The target was an EVE domain-containing protein from Bartonella.

Target sequence: MKHWAAVILRAYARLAAEFGFLQVCHGKATSLRQTSKGDEVFIYCPRNEMGTGQNLQTIEFQCVFTGNHIYQVEQAPHFLPFRKGVIFKKQE

Starting nanobody, numbered sequentially along the chain: QVQLQESGGGLVQAGGSLRLSCAVSGITFSYRPMYWYRQAPGKQRELVAIIASKVNPYYADSAKGRFTISRDNTKNTVYLQMDNLKPEDTAVYYCNALKGYGEYWGQGTQVTVSS

Computed backbone of the complex, before any changes:
Amino acid sequence: MKHWAAVILRAYARLAAEFGFLQVCHGKATSLRQTSKGDEVFIYCPRNEMGTGQNLQTIEFQCVFTGNHIYQVEQAPHFLPFRKGVIFKKQE
Amino acid sequence: QVQLQESGGGLVQAGGSLRLSCAVSGITFSYRPMYWYRQAPGKQRELVAIIASKVNPYYADSAKGRFTISRDNTKNTVYLQMDNLKPEDTAVYYCNALKGYGEYWGQGTQVTVSS
Repeated sequence: MKHWAAVILRAYARLAAEFGFLQVCHGKATSLRQTSKGDEVFIYCPRNEMGTGQNLQTIEFQCVFTGNHIYQVEQAPHFLPFRKGVIFKKQE
Repeated sequence: QVQLQESGGGLVQAGGSLRLSCAVSGITFSYRPMYWYRQAPGKQRELVAIIASKVNPYYADSAKGRFTISRDNTKNTVYLQMDNLKPEDTAVYYCNALKGYGEYWGQGTQVTVSS
């Protein structure tokens, strides 16, 4: 089991939580290929939804990979990012 | 409450075909990646296919060229069309979805392929 960190906008992290996926590095598969089922990810959210102002970088979400397989999704025309399945851990 | 219900399993001769269905309720279905897994007796559960959008589904090597995963967002249903079935395809097949803090699994449907 390894621990990873990701920096993701809060609104995107909420979408990731709802649909059970992690997408990183502009949708590339490279970093995802290094992860394994059971690895944990600590997610830092650098800015609010408006993308303005000073923000405190804190761990806002934590998730775990549910499998080793990488899949693609058509997020937009000509943009087929790679994603991996995760479940999020409940916060205190 | 989230429910996944598989159907369409049964006994089939080698070389035959089956279409599995998984009806999904209690969760937003559109845009949600849906998974098919299978588990043969004495083996670990293994991934068969993933569909997140209409393009580029993922298939395990054992399924490529024989199985087709698809979805109907108006019926909240995911399908697995299985063609040219082999005895090694005998297993309980499960559909699966992820949401927030949970993994959701159906009860499974038995597929038995006789030689």

All structures and outcomes below were computed, so they reflect a prediction of the interface rather than anything measured at the bench.

## Round 1: Gly102Leu

With Gly102Leu in CDR3, the complex was predicted to be far less stable than with the parent, here the starting design. The glycine had only grazed target Ile87, and the leucine variant could not be placed on the target with confidence. A bulky side chain may have crowded this part of the loop, but no contacts were available to confirm that. The mutation was dropped.

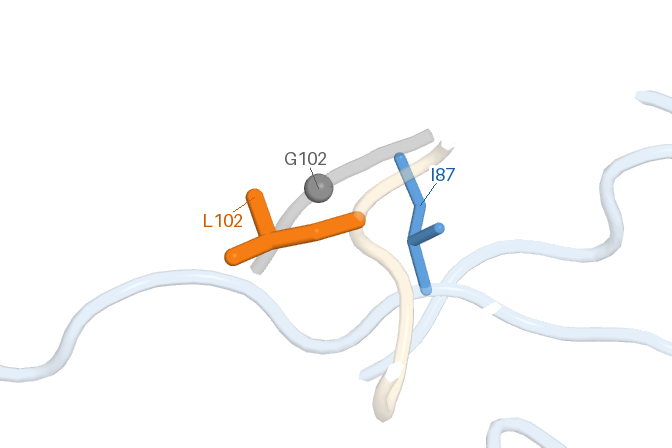
Gly102Leu laid onto the parent's pose near target Ile87, with the old side chain gray, the new one orange and target residues blue. Throughout, dashed lines are the polar contacts of just the one model drawn; the description keeps to bonds found in a majority of the models.

## Round 2: Tyr35Leu

Tyr35Leu, in CDR1, likely weakened binding severely, according to the prediction. The tyrosine had made only glancing contact with target Tyr71 and Gly85, yet with leucine there was no reliable pose. Such light contact did not explain so large a loss, and the ring may instead have supported the nanobody's own binding surface. Tyr35 stayed.

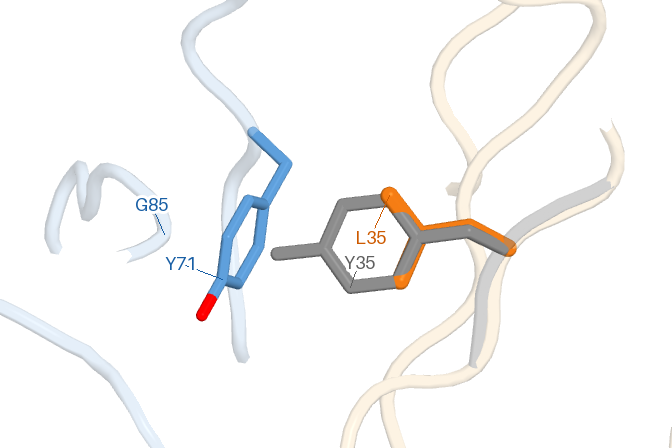
Tyr35Leu laid onto the parent's pose, with target Tyr71 and Gly85.

## Round 3: Val55Arg

Val55Arg, in CDR2, gave a binder predicted to be about as tight as the parent. Valine had packed against target Glu74, whereas arginine just brushed it and formed no salt bridge despite the opposite charge. Elsewhere, binder Leu98 gained contact with target Gly20, and binder Asn56 lost its hydrogen bond to target Gln72. These small shifts may have offset each other, and the parent was kept.

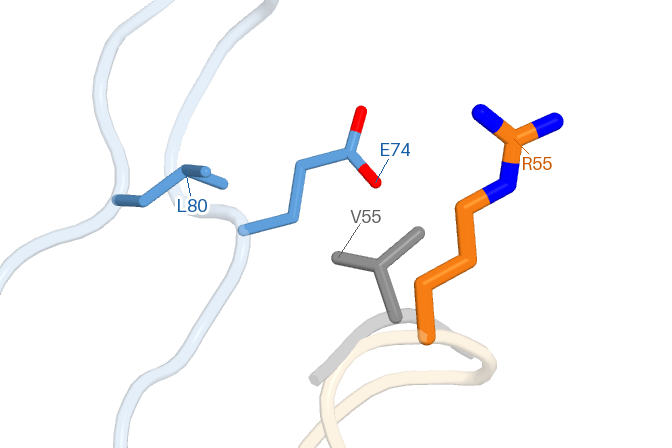
Val55Arg beside target Glu74 and Leu80.

## Round 4: Gly102Thr

The CDR3 variant Gly102Thr was predicted to bind more strongly than the parent. Like glycine, threonine hardly touched target Ile87, so direct contact did not account for the gain. The difference was at binder Lys99, which now packed against target Glu18, its salt-bridge partner. A small, beta-branched residue may have steadied the loop where the larger leucine did not fit. Gly102Thr was carried forward as the new parent.

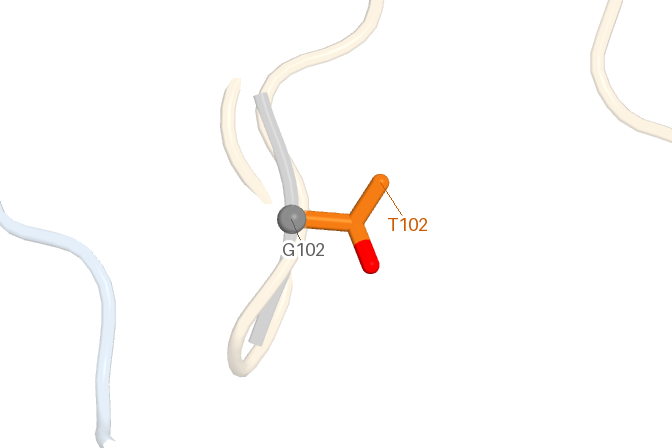
Gly102Thr, with no target residue close enough to be drawn.

## Round 5: Ala52Phe

Ala52Phe, in CDR2, was predicted to lower affinity sharply. The alanine's methyl group had rested against target Tyr71 and Val73, and the phenylalanine variant had no trustworthy pose. The alanine probably filled a tight space with no room for a larger side chain, even a hydrophobic one. The mutation was discarded.

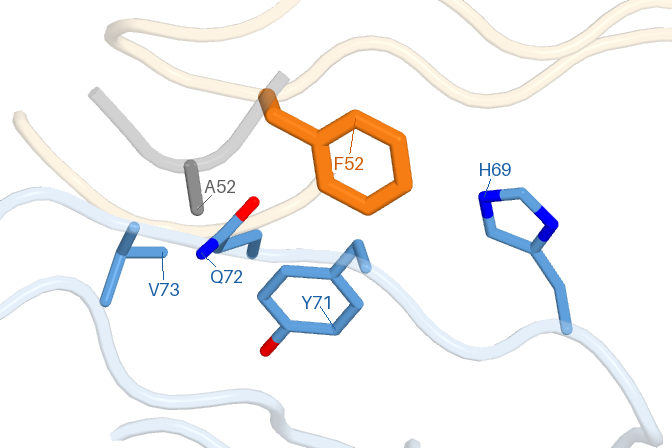
Ala52Phe with target His69, Tyr71, Gln72 and Val73.

## Round 6: Arg32Tyr

Once CDR1 carried Arg32Tyr, the modelled complex was much less stable than the parent's. The arginine had gripped a target helix, forming a salt bridge with Glu18, hydrogen bonding to that residue's backbone and packing against Phe19. With tyrosine, the binding mode became uncertain. An aromatic ring could in principle have packed against the target's phenylalanine, but it could not supply the positive charge, which was a likely cause of the loss. Arg32 was retained.

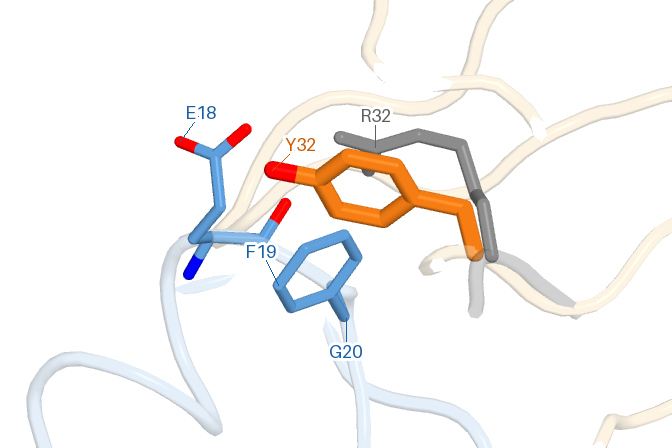
Arg32Tyr laid onto the parent's pose, with target Glu18, Phe19 and Gly20.

## Round 7: Ile50Phe

The prediction suggested that Ile50Phe, in CDR2, greatly diminished binding. Isoleucine had packed against target Tyr71, and phenylalanine kept that contact while also reaching target His69. However, binder Ala52 lost touch with target Val73, and binder Ser53 lost its hydrogen bond to the backbone of target Glu74. The larger ring seemed to prop the rest of CDR2 away from the target, costing more than it added. The parent was unchanged.

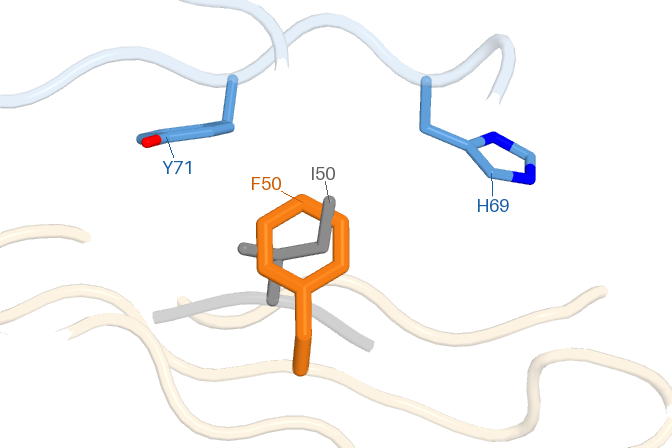
Ile50Phe against target His69 and Tyr71.

## Round 8: Tyr101Phe

Tyr101Phe, in CDR3, produced a binder expected to hold the target about as tightly as the parent did. Both rings lay against target Phe88, Lys89 and Lys90, where a strand runs into a loop. Removing the hydroxyl left this packing intact, so that group appeared to contribute little. With nothing gained, Tyr101 stayed.

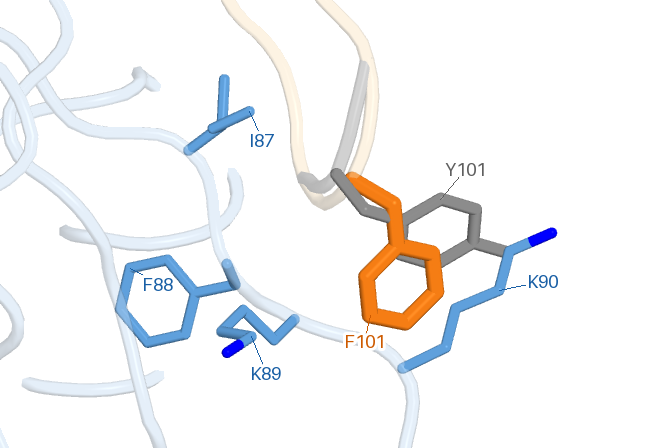
Tyr101Phe alongside target Ile87, Phe88, Lys89 and Lys90.

## Round 9: Gly100Met

Modelled binding was stronger for the CDR3 variant Gly100Met than for the parent. The glycine had formed backbone-to-backbone hydrogen bonds with target Ala17 and Phe88, linking the loop to both a helix and a strand. Methionine preserved these bonds and added side-chain packing against target Ala17. Its flexible, nonpolar side chain probably covered extra surface without disturbing the main chain. The new parent carried Gly100Met/Gly102Thr.

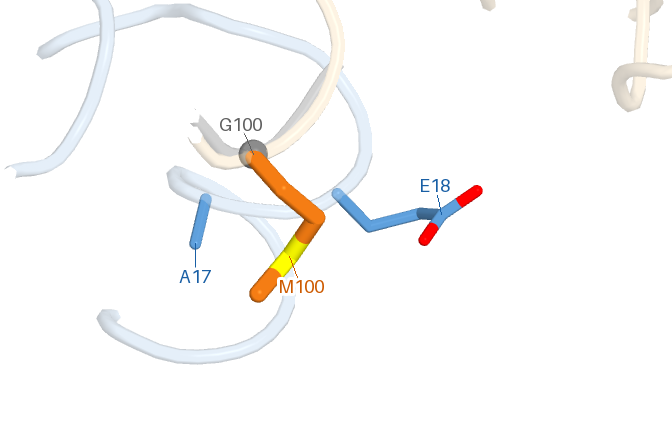
Gly100Met next to target Ala17 and Glu18.

## Round 10: Tyr35Ile

Tyr35Ile, in CDR1, was computed to be strongly affinity-lowering. In this parent the tyrosine lay at the fringe of target Gly20, Tyr71 and Gly85, and the isoleucine variant found no dependable pose. The result matched that of leucine, suggesting that a smaller aliphatic residue could not stand in for the tyrosine. Whether the ring or its hydroxyl mattered more was unresolved. The mutation was not kept.

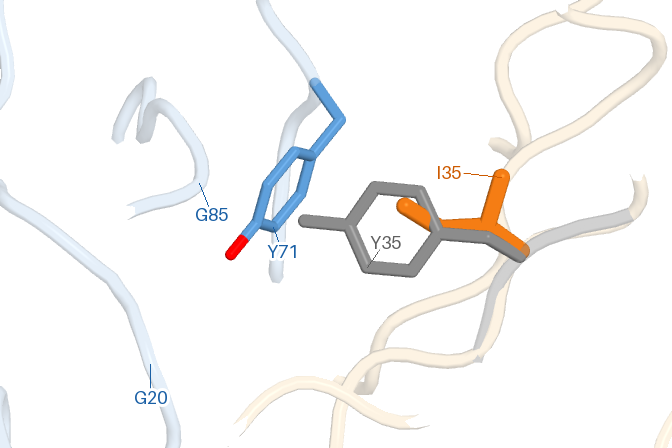
Tyr35Ile laid onto the parent's pose, with target Gly20, Tyr71 and Gly85.

## Round 11: Thr28Met

With Thr28Met in CDR1, the predicted complex was about as stable as before. Threonine had packed against target Phe19, and methionine did the same without finding another partner. This contact apparently did not depend on the threonine's hydroxyl or benefit from a longer side chain. Thr28 remained in the parent.

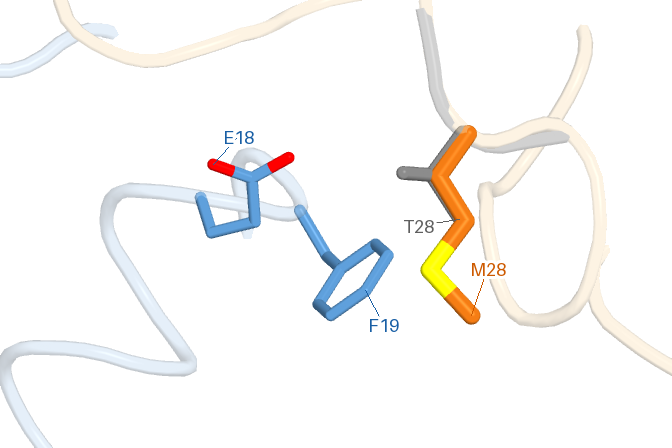
Thr28Met near target Glu18 and Phe19.

## Round 12: Tyr101Asp

Going by the prediction, Tyr101Asp in CDR3 had little effect on binding. Of the tyrosine's packing against target Phe88, Lys89 and Lys90, aspartate kept only the Lys90 contact, but its backbone gained a hydrogen bond to that of target Phe88. Binder Glu103 also lost contact with target Ile87. The new bond, and perhaps a general attraction to the nearby lysines, may have made up for the lost packing, although no salt bridge appeared. A ring was evidently optional here, but the mutation was not adopted.

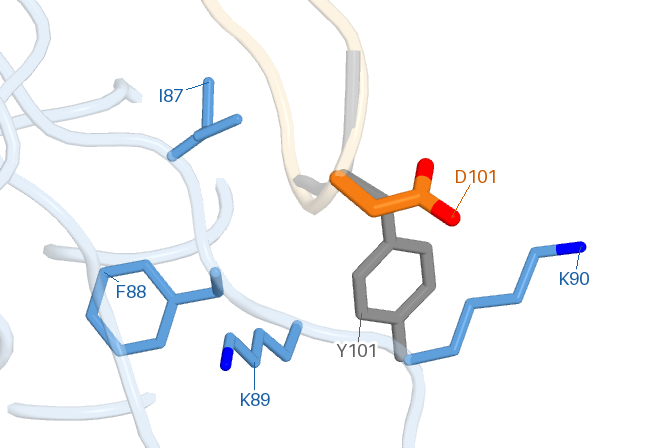
Tyr101Asp alongside target Ile87, Phe88, Lys89 and Lys90.

## Round 13: Ala52Thr

Ala52Thr, in CDR2, made a far looser binder than the parent in the prediction. Alanine had packed against target Tyr71 and Val73, but threonine held no consistent contact, and the nanobody shifted on the target. Binder Thr28 came away from target Phe19, binder Ser53 lost its hydrogen bond to the target Glu74 backbone, and binder Val55 no longer packed against that glutamate. Together with the phenylalanine result, this suggested that even a modest increase in size was too much. Ala52 was kept.

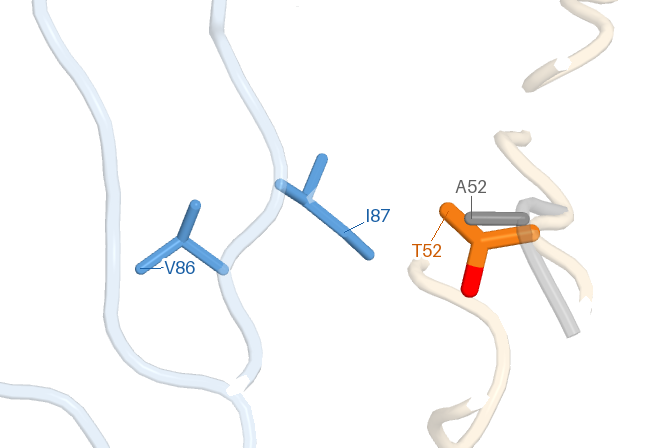
Ala52Thr with the old binder laid onto the new pose, and target Val86 and Ile87 drawn.

## Round 14: Lys99Arg

The CDR3 variant Lys99Arg was expected to bind about as strongly as the parent. Lysine and arginine each packed against target Glu18 and formed a salt bridge with it. A long, positively charged side chain seemed to be enough, with no advantage from arginine's broader guanidinium group. The parent kept Lys99.

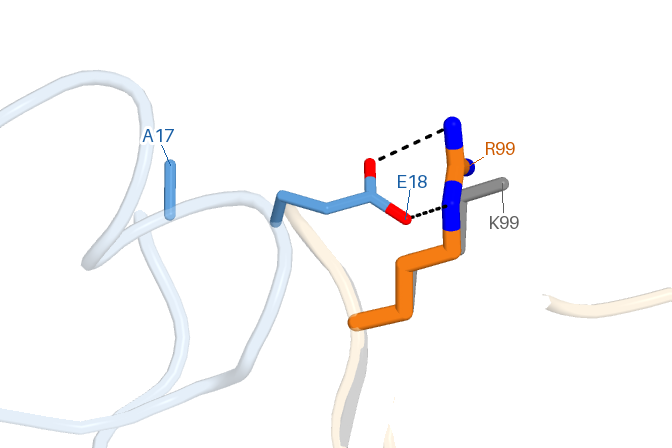
Lys99Arg beside target Ala17 and Glu18.

## Round 15: Pro33Leu

Pro33Leu, in CDR1, brought a large drop in predicted affinity. The proline had packed against both target Phe19 and Tyr71, spanning the helix and the loop bound by CDR2. No convincing pose emerged with leucine. Proline is compact and restrains the backbone, so either added bulk or lost rigidity could have been responsible. The mutation was set aside.

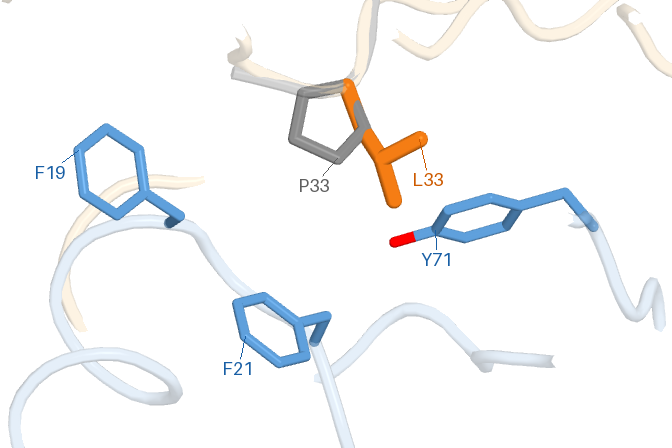
Pro33Leu laid onto the parent's pose, with target Phe19, Phe21 and Tyr71.

## Round 16: Val55Ile

Introducing Val55Ile in CDR2 left the computed stability of the complex about the same. Isoleucine kept the valine's packing against target Glu74 and extended to target Leu80. The added hydrophobic contact brought no clear benefit. As arginine had also been tolerated, this position probably lay at a forgiving edge of the interface. Val55 stayed.

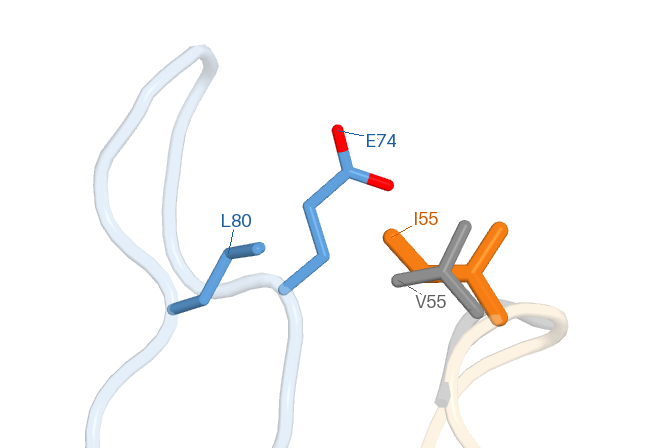
Val55Ile with target Glu74 and Leu80.

## Round 17: Asn56Tyr

The modelling indicated that Asn56Tyr, in CDR2, probably made little difference to binding. Asparagine had hydrogen bonded to target Gln72 and packed against it. Tyrosine gave up those contacts and lay against target Glu74 and Leu80 instead. The exchange of a polar contact for ring packing appeared roughly even, and the parent was retained.

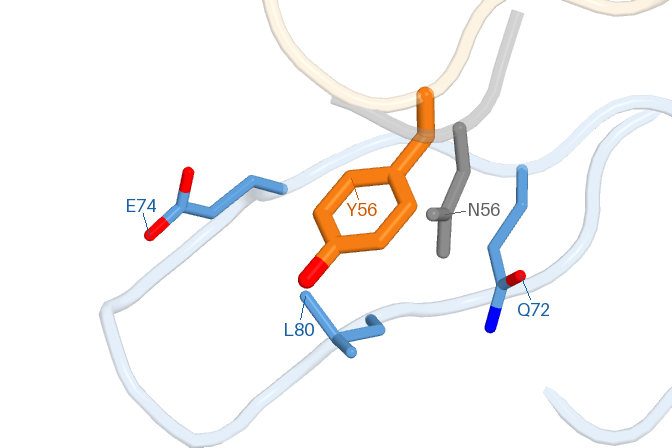
Asn56Tyr with target Gln72, Glu74 and Leu80.

## Round 18: Thr28Phe

Thr28Phe, in CDR1, yielded a binder modelled to be about as tight as the parent. Phenylalanine packed against target Phe19, as threonine and methionine had. Pairing aromatic rings gave no evident advantage, which suggested that this contact was insensitive to side-chain size. The mutation was not carried forward.

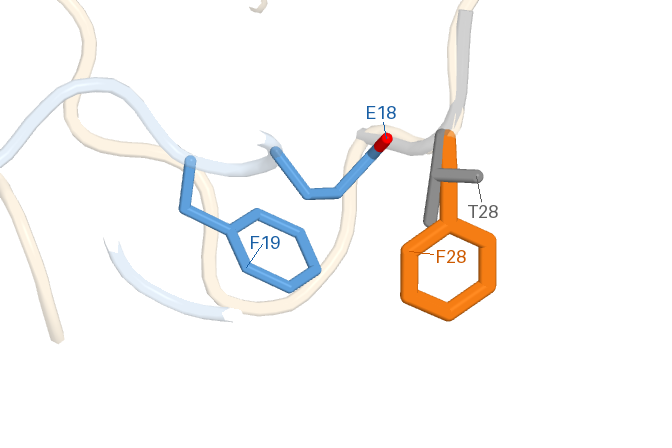
Thr28Phe near target Glu18 and Phe19.

## The resulting design

The best design overall was Gly100Met/Gly102Thr. It had a confidently modelled interface and was predicted to bind far better than the starting nanobody.

Final sequence: QVQLQESGGGLVQAGGSLRLSCAVSGITFSYRPMYWYRQAPGKQRELVAIIASKVNPYYADSAKGRFTISRDNTKNTVYLQMDNLKPEDTAVYYCNALKMYTEYWGQGTQVTVSS

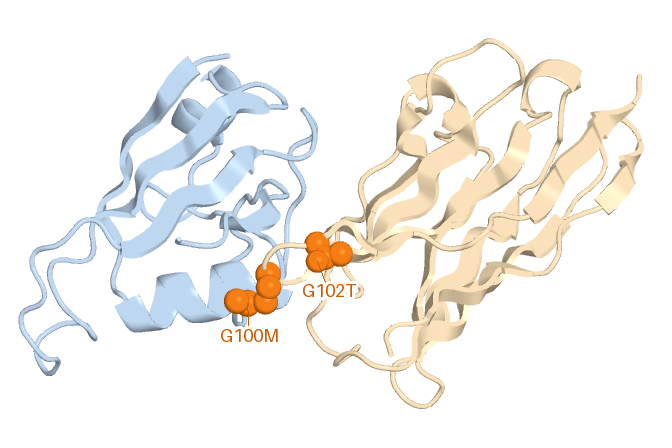
The whole final complex, with the target pale blue, the binder pale orange and the side chains that differ from the start as orange spheres.

## What the predictions favored

At the target helix, the predictions favored positive charge facing Glu18, supplied by binder Arg32 and by lysine or arginine at 99. Both gains came from replacing CDR3 glycines. Methionine at 100 packed against target Ala17 while keeping the backbone bonds to Ala17 and Phe88, and threonine suited 102, where leucine was heavily disfavored.

Around target Tyr71, the predictions favored a close fit from binder Pro33, Ile50 and Ala52, with Ser53 bonded to the target Glu74 backbone. Tyr35 also appeared necessary despite its faint contacts. Binder Leu47 and Tyr58 against target His69, and Leu98 and Glu103 against target Thr66 and Ile87, completed the interface but were never varied.

Binder positions 28, 55, 56 and 101 accepted quite different side chains without predicted gain. The changes to avoid were larger residues at 33, 50 or 52, leucine at 102, aliphatic replacements for Tyr35, and trading the charge of Arg32 for a ring.